Scientist: A glutamine juts from a helix of the target, a DUF721 domain-containing protein from Acidobacteriota, toward our nanobody. Both chains are numbered sequentially.

The target is: MKQSRPVARQPQNALNQYVAALEEVYPAAKGRAHITVRSDNRVMVSVPLPTRVRERMRLFDQMAEVGTKLLLETDQYIILSGQ

The starting binder is: QVQLQESGGGLVQAGGSLTLSCAVSGLTMSGYDFGWFRQAPGKEREFVAAIEWLLGLTYYTDSVKGRFTISRDNAKNTVFLQMNSLKPEDTAVYYCAARDAGSLDFIVETGAMEYWGQGTQVTVSS

Backbone model:
């Protein structure tokens, strides 16, 4: 029985992909993100959030999908946060 | 030959501030990531902050977030760590480190760094 998915051990690559995806869907994040590294390999990406509620909620939804895919592929937990 | 030379350490009271500098020679800063790590007596060297070349992202360990700021001045070949609201738990030897920005290793890991400074002592008293 094969495991459901191999775990990639490249957390820097996962974070780079996450930030690239963020900048694609929210270009105002370019140059404005900073990273907080927590225990247990949790990584928080902080940006100034959109002020319009619909835009902010869509951004969180899109980035939660990206974060879930990267968690499953790389075992790296990455989340979006406000500044 | 690449050399990293830290300065700015010293004794400071809790709540105080220090600025650490890391003079870089033997390379241009283009294409390099830089980090600050620290080692307290009896503990392993731990990540503090980093600044990457490609996207300019800054990285912080949770315990220094909001108090410490990493920056770089490429024209002066210098990396800085501004440390505010210092606590006794910040007491350690602080090391500057550098790596090629193309590395796939996580920037926060000691093993990701190629070059190290000699360290500068920071002591925060109560």
């Amino acid at each position: 029985m094969k495991q459901s998915r191999p775990v990639a051990r490249q957390p820097q690559n996962a974070l780079n992909q996450y930030v690239a995806a963020l900048e694609e869907v929210y270009p105002a994040a370019k140059g404005r993100a900073h990273i907080t590294v927590r225990s247990d390999n949790r990584v928080m990406v902080s940006v100034p959030l959109p002020t319009r509620v619909r835009e902010r909620m869509r951004l969180f939804d899109q980035m939660a999908e990206v974060g879930t895919k990267l968690l499953l592929e790389t075992d790296q937990y990455i989340i979006l946060s406000g500044q | 030959q690449v050399q990293l030379q830290e300065s700015g350490g010293g004794l400071v009271q809790a709540g105080g501030s220090l600025t650490l500098s890391c003079a870089v020679s033997g390379l241009t800063m283009s294409g390099y990531d830089f980090g600050w790590f620290r080692q307290a007596p009896g503990k392993e060297r731990e990540f503090v902050a980093a600044i990457e070349w490609l996207l300019g992202l800054t990285y912080y360990t949770d315990s220094v977030k909001g108090r410490f700021t990493i920056s770089r001045d490429n024209a002066k070949n210098t990396v800085f760590l501004q440390m505010n609201s210092l606590k006794p738990e910040d007491t350690a030897v602080y090391y500057c480190a550098a790596r090629d920005a193309g590395s796939l290793d996580f920037i926060v890991e000691t093993g990701a760094m190629e070059y190290w400074g000699q360290g500068t002592q920071v002591t925060v008293s109560s």

How do they meet?

Colleague: That glutamine, Q12, hydrogen-bonds to binder Y59 and the backbone of binder I107. The binder's T58, Y60 and D62 pair backbones with the target strand at I35 and V37. These structures and binding effects are model predictions, so experiments might disagree.

Scientist: Which way does I107V, in CDR3, shift predicted affinity?

Colleague: Downward. Isoleucine also rests against the target's Q12, and the valine mutant has no reliable pose. The missing carbon may help seat the loop.

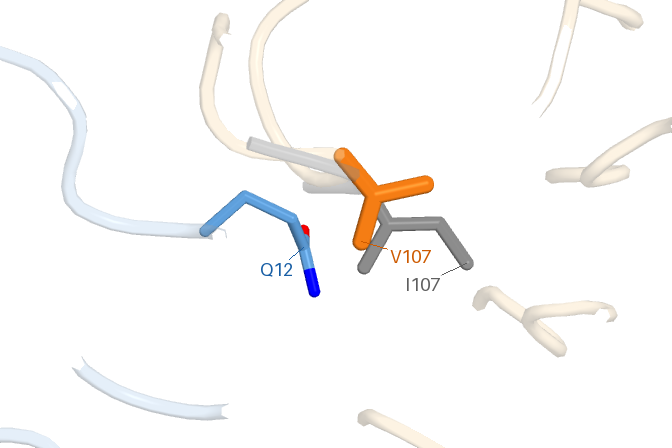
Binder I107V beside Q12, with the old side chain gray, the new one orange and target residues blue. Throughout, dashed lines are the polar contacts of just the one model drawn; the text counts only contacts that most of the models share.

Scientist: Explain what D105E, in the same loop, does to binding.

Colleague: It leaves predicted binding about unchanged. Either acid only grazes the target's Q12. The starting design remains the running best.

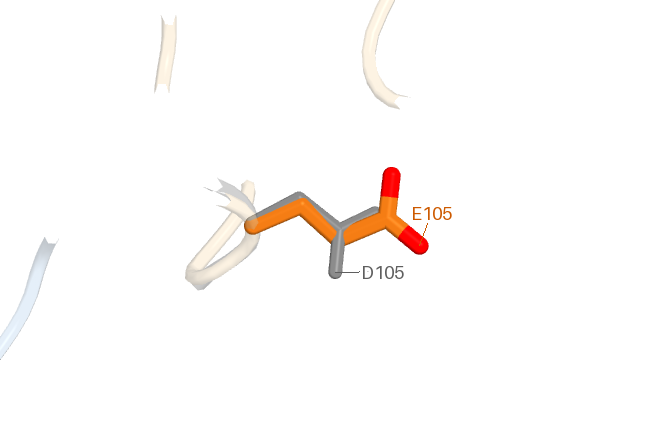
Binder D105E, with no target residue close enough to draw.

Scientist: Does the L57N+I107A mutant gain or lose affinity?

Colleague: It is predicted to lose a great deal. L57, in CDR2, lies against the target's hydrophobic V19, A33 and I35, and no dependable pose remains. Both replacements remove nonpolar surface, so I can't divide the blame.

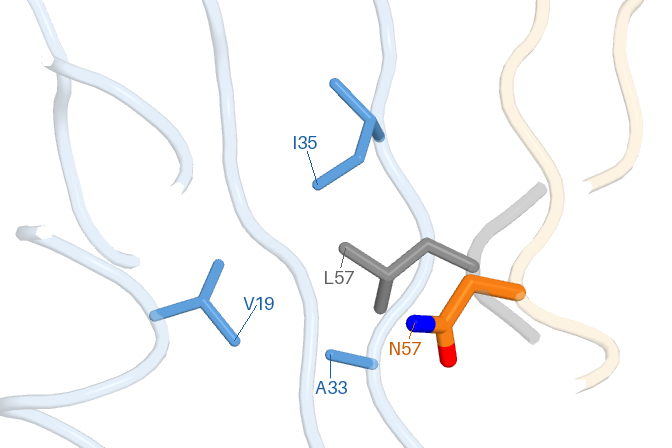
Binder L57N with target V19, A33 and I35.

Scientist: Predict the direction for R99L, in CDR3.

Colleague: Affinity likely drops sharply, and the binder's placement becomes uncertain. R99 only brushes the target's Q12, too little to explain this. It may support the loop's shape.

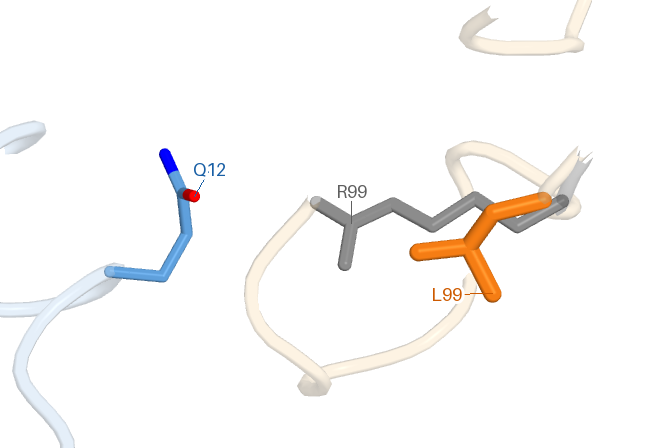
Binder R99L near target Q12.

Scientist: What does Y59D do in CDR2?

Colleague: It severely impairs predicted binding, leaving no trustworthy pose. Besides bonding to Q12, the tyrosine covers the target's L15 and I35. A short, charged aspartate probably can't do both jobs.

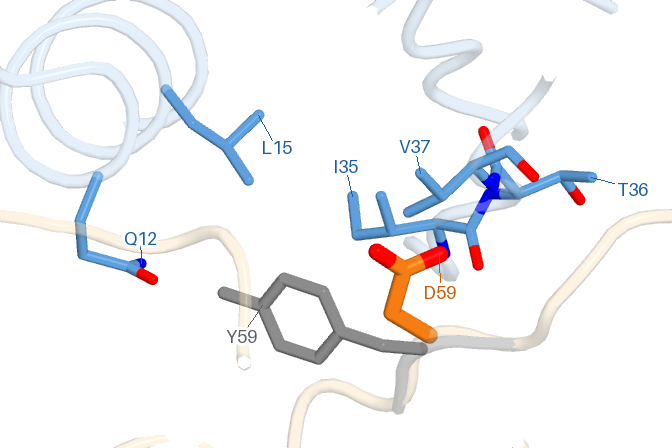
Binder Y59D with target Q12, L15 and I35.

Scientist: Is F106L, in CDR3, a gain or a loss?

Colleague: A large predicted loss. The phenylalanine sits against the target's P11, Q12 and V43, while the mutant finds no convincing position. Leucine is hydrophobic too, but perhaps too small.

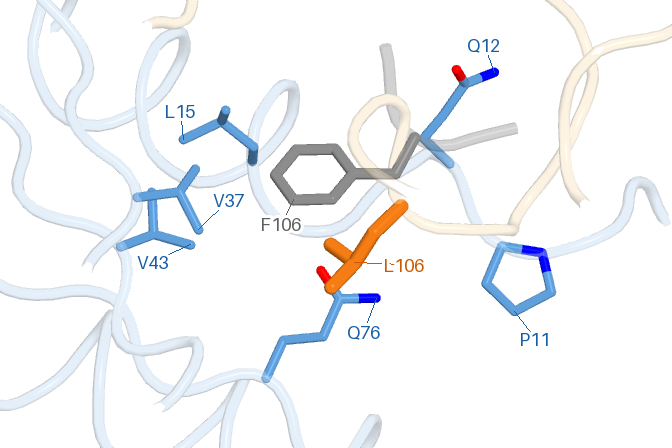
Binder F106L among target P11, Q12, L15, V37 and V43.

Scientist: Where does L57S send affinity?

Colleague: Far downward, by prediction, with no settled pose. This replacement stands alone, and suggests that the target's V19, A33 and I35 need more nonpolar cover than serine offers.

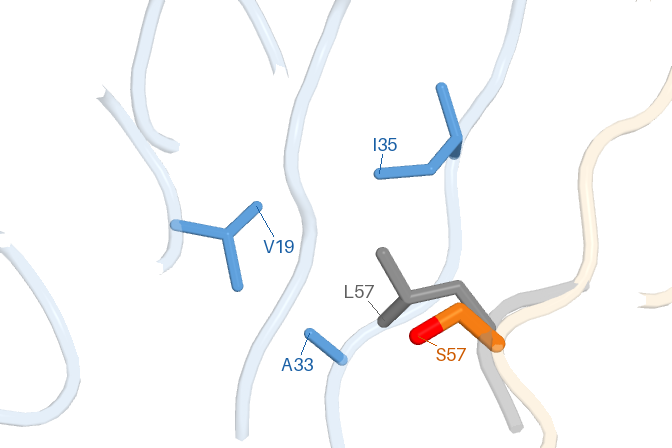
Binder L57S with target V19, A33 and I35.

Scientist: Explain the effect of F106W.

Colleague: It greatly enhances predicted binding. Tryptophan keeps the contacts with the target's P11, Q12 and V43 and reaches L15 and V37 as well. Its broader rings seem to fill the hydrophobic space between helix and strand. This mutant becomes the running best.

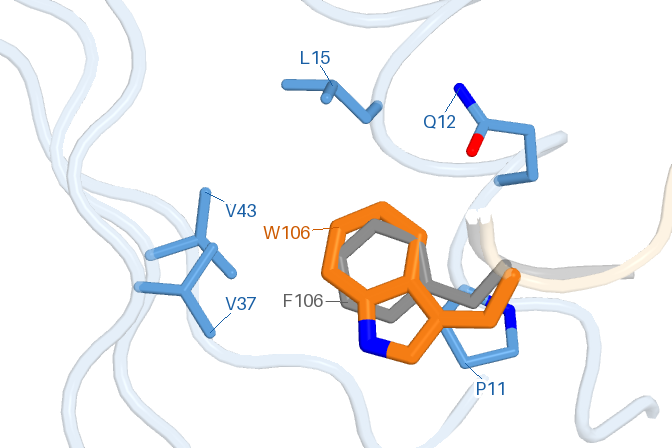
Binder F106W among target P11, Q12, L15, V37 and V43.

Scientist: On that background, does Y59H gain or lose affinity?

Colleague: It is expected to lose heavily, and its pose is unreliable. Histidine is aromatic but shorter and more polar than tyrosine, so it may be unable to reach the target's Q12 while covering L15 and I35.

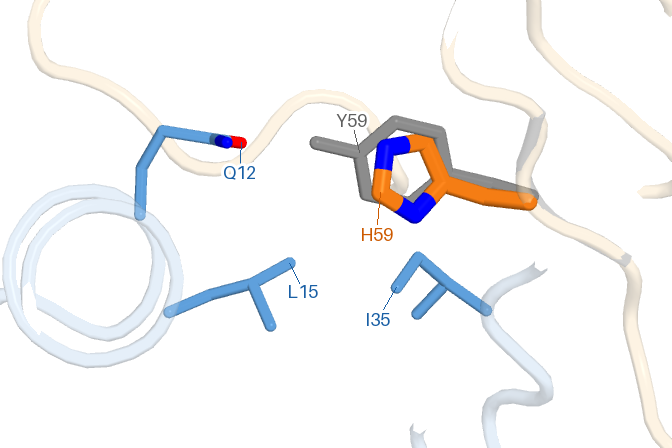
Binder Y59H with target Q12, L15 and I35.

Scientist: Which direction for L57M+I107L?

Colleague: Affinity likely falls. Methionine keeps the target's V19 and I35 but trades A33 for L15, while leucine preserves both the backbone bond and the packing at Q12. Shape may matter beyond hydrophobicity, though neither replacement is tested alone.

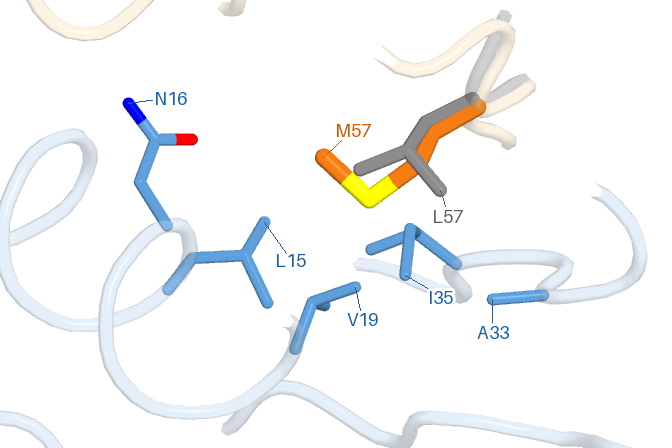
Binder L57M with target L15, N16, V19, A33 and I35.

Scientist: What does D105E do with W106 present?

Colleague: It badly impairs predicted binding, and no credible pose emerges. The aspartate's faint contact with the target's Q12 doesn't explain why. The same replacement is neutral beside F106, so tolerance apparently depends on the neighbor.

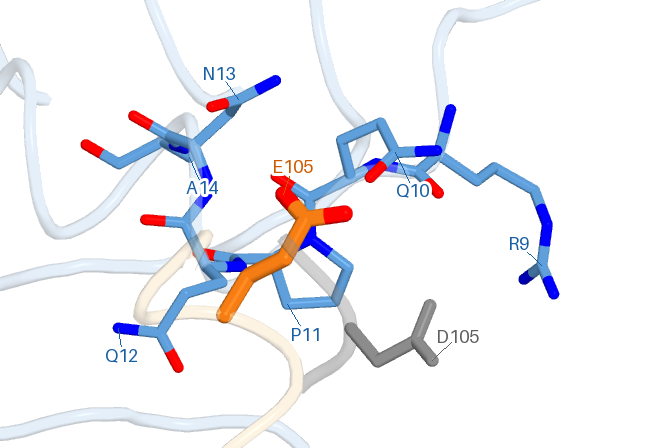
Binder D105E near target R9 through A14.

Scientist: Tell me whether E114R, further along CDR3, gains or loses.

Colleague: It loses much predicted affinity, and its placement is doubtful. E114 has no lasting target contact, so the interface offers no explanation. Reversing the charge might disturb the loop itself.

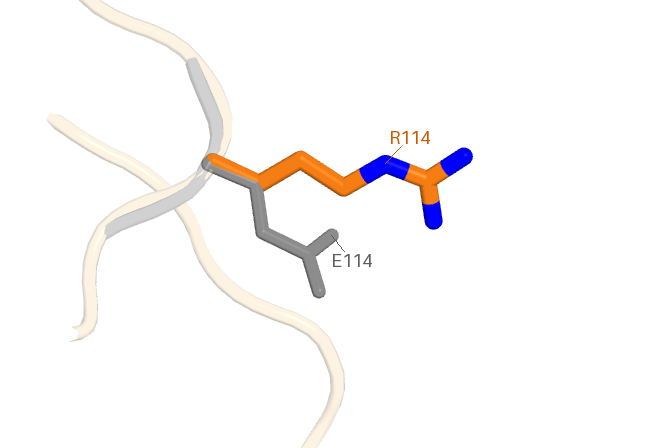
Binder E114R, with no target residue close enough to draw.

Scientist: Which way does D105L move affinity?

Colleague: Steeply downward in the prediction. The binder shifts position, and leucine skims the target's E65, whereas aspartate skims Q12. The replacement may upset the loop that presents W106.

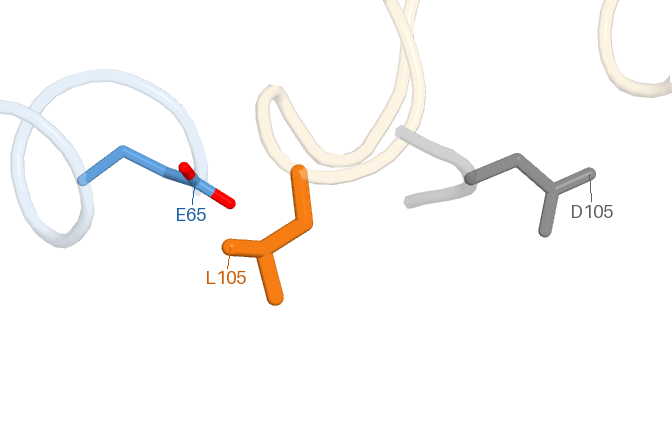
Binder D105L near target E65.

Scientist: And what does D105I do to binding?

Colleague: It strongly weakens predicted binding, with no clear pose. Beside W106, a longer acid and two hydrophobic residues all fare poorly. I infer that aspartate has a structural role, since its own target contact is so slight.

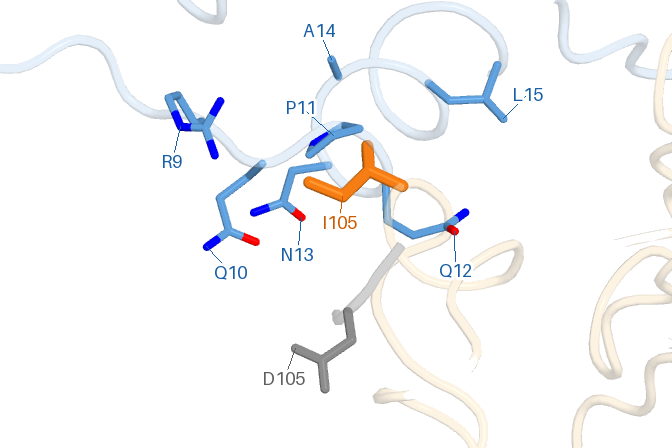
Binder D105I near target R9 through L15.

Scientist: Does L104T, next door, gain or lose affinity?

Colleague: It gains, according to the prediction. Leucine lightly touches the target's Q10, Q12 and N13, and threonine only Q12. A smaller, polar residue may suit this amide-rich edge, although no new bond appears. The running best now carries L104T+F106W.

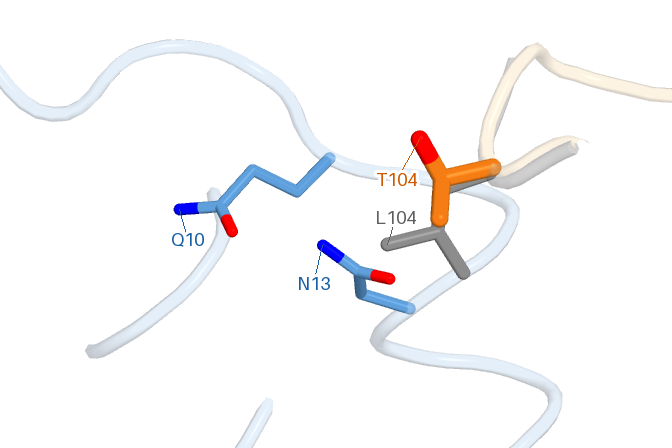
Binder L104T with target Q10 and N13.

Scientist: Predict the direction for G31N+E52Q.

Colleague: Upward; affinity likely rises. Position 31, in CDR1, has no steady target contact either way. In CDR2, E52 grazes the target's Q12 and N16, and glutamine only Q12. Elsewhere, binder T58 gains a hydrogen bond to target H34, and binder L57 lets go of V19. That suggests a small resettling of CDR2, but neither replacement can claim the credit alone. Both join the running best.

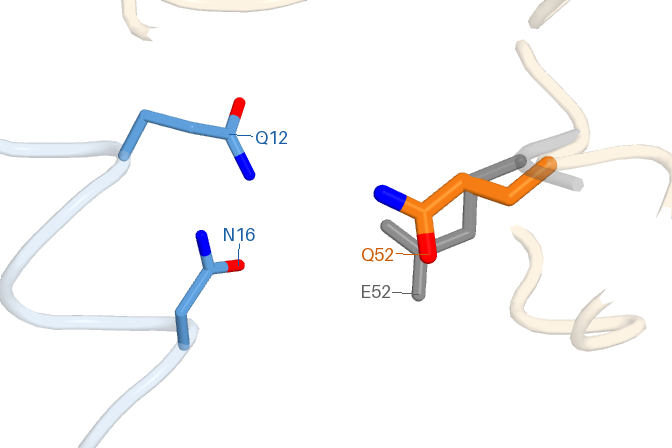
Binder E52Q with target Q12 and N16.

Scientist: Explain what T58S does in CDR2.

Colleague: It leaves predicted binding much the same. Serine loses the bond to the target's H34 but keeps the backbone pairing with I35, which appears to matter more. The running best retains threonine.

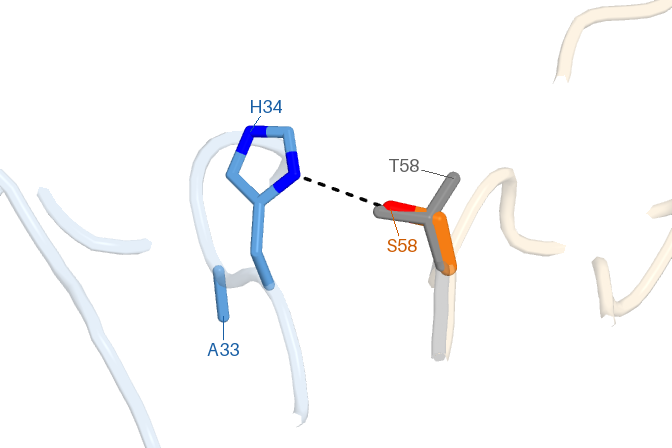
Binder T58S with target A33 and H34.

Scientist: Does R99L gain or lose on this background?

Colleague: It again loses much predicted affinity and has no secure pose. Arginine still only brushes the target's Q12, so a role within the binder remains plausible, though unproven.

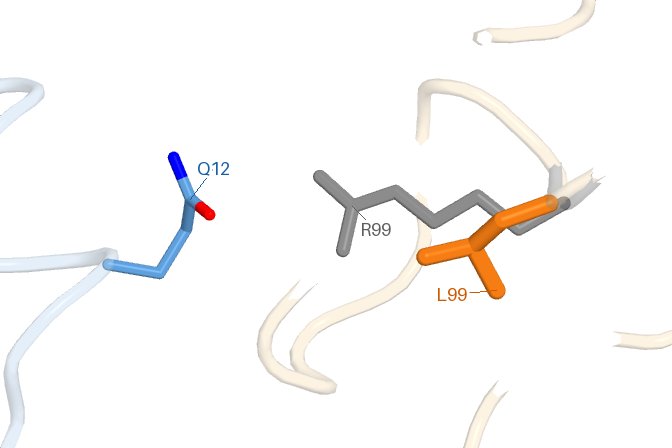
Binder R99L near target Q12.

Scientist: Which design comes out best overall?

Colleague: G31N+E52Q+L104T+F106W, predicted to bind far better than the start, with a confidently modelled interface.

Its sequence is: QVQLQESGGGLVQAGGSLTLSCAVSGLTMSNYDFGWFRQAPGKEREFVAAIQWLLGLTYYTDSVKGRFTISRDNAKNTVFLQMNSLKPEDTAVYYCAARDAGSTDWIVETGAMEYWGQGTQVTVSS

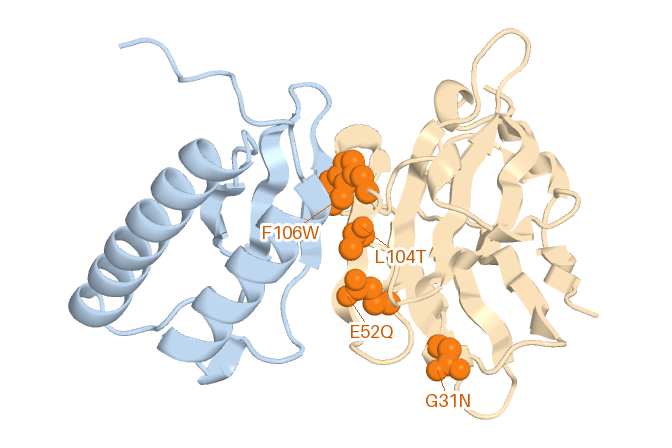
The final complex, with the target pale blue, the binder pale orange and the changed side chains as orange spheres.

Scientist: So what does this target want from a binder?

Colleague: The predictions favor backbone pairing from binder positions 58, 60 and 62 to the target strand at I35 and V37, with binder D62 and K65 lying over T36 and V108 against V37. They favor a large aromatic at binder 106, tryptophan above all, spanning the target's P11, Q12, L15, V37 and V43. Tyrosine at 59 bonds to Q12 while covering L15 and I35, leucine at 57 covers A33 and I35, and isoleucine at 107 offers Q12 a backbone bond.

At the margins, they favor threonine at binder 104 and the N31 and Q52 pair, and accept serine or threonine at 58. They disfavor small polar residues at 57 and smaller side chains at 59, 106 or 107. They also favor keeping the binder's R99, D105 and E114, whose replacement can be costly despite little or no contact with the target.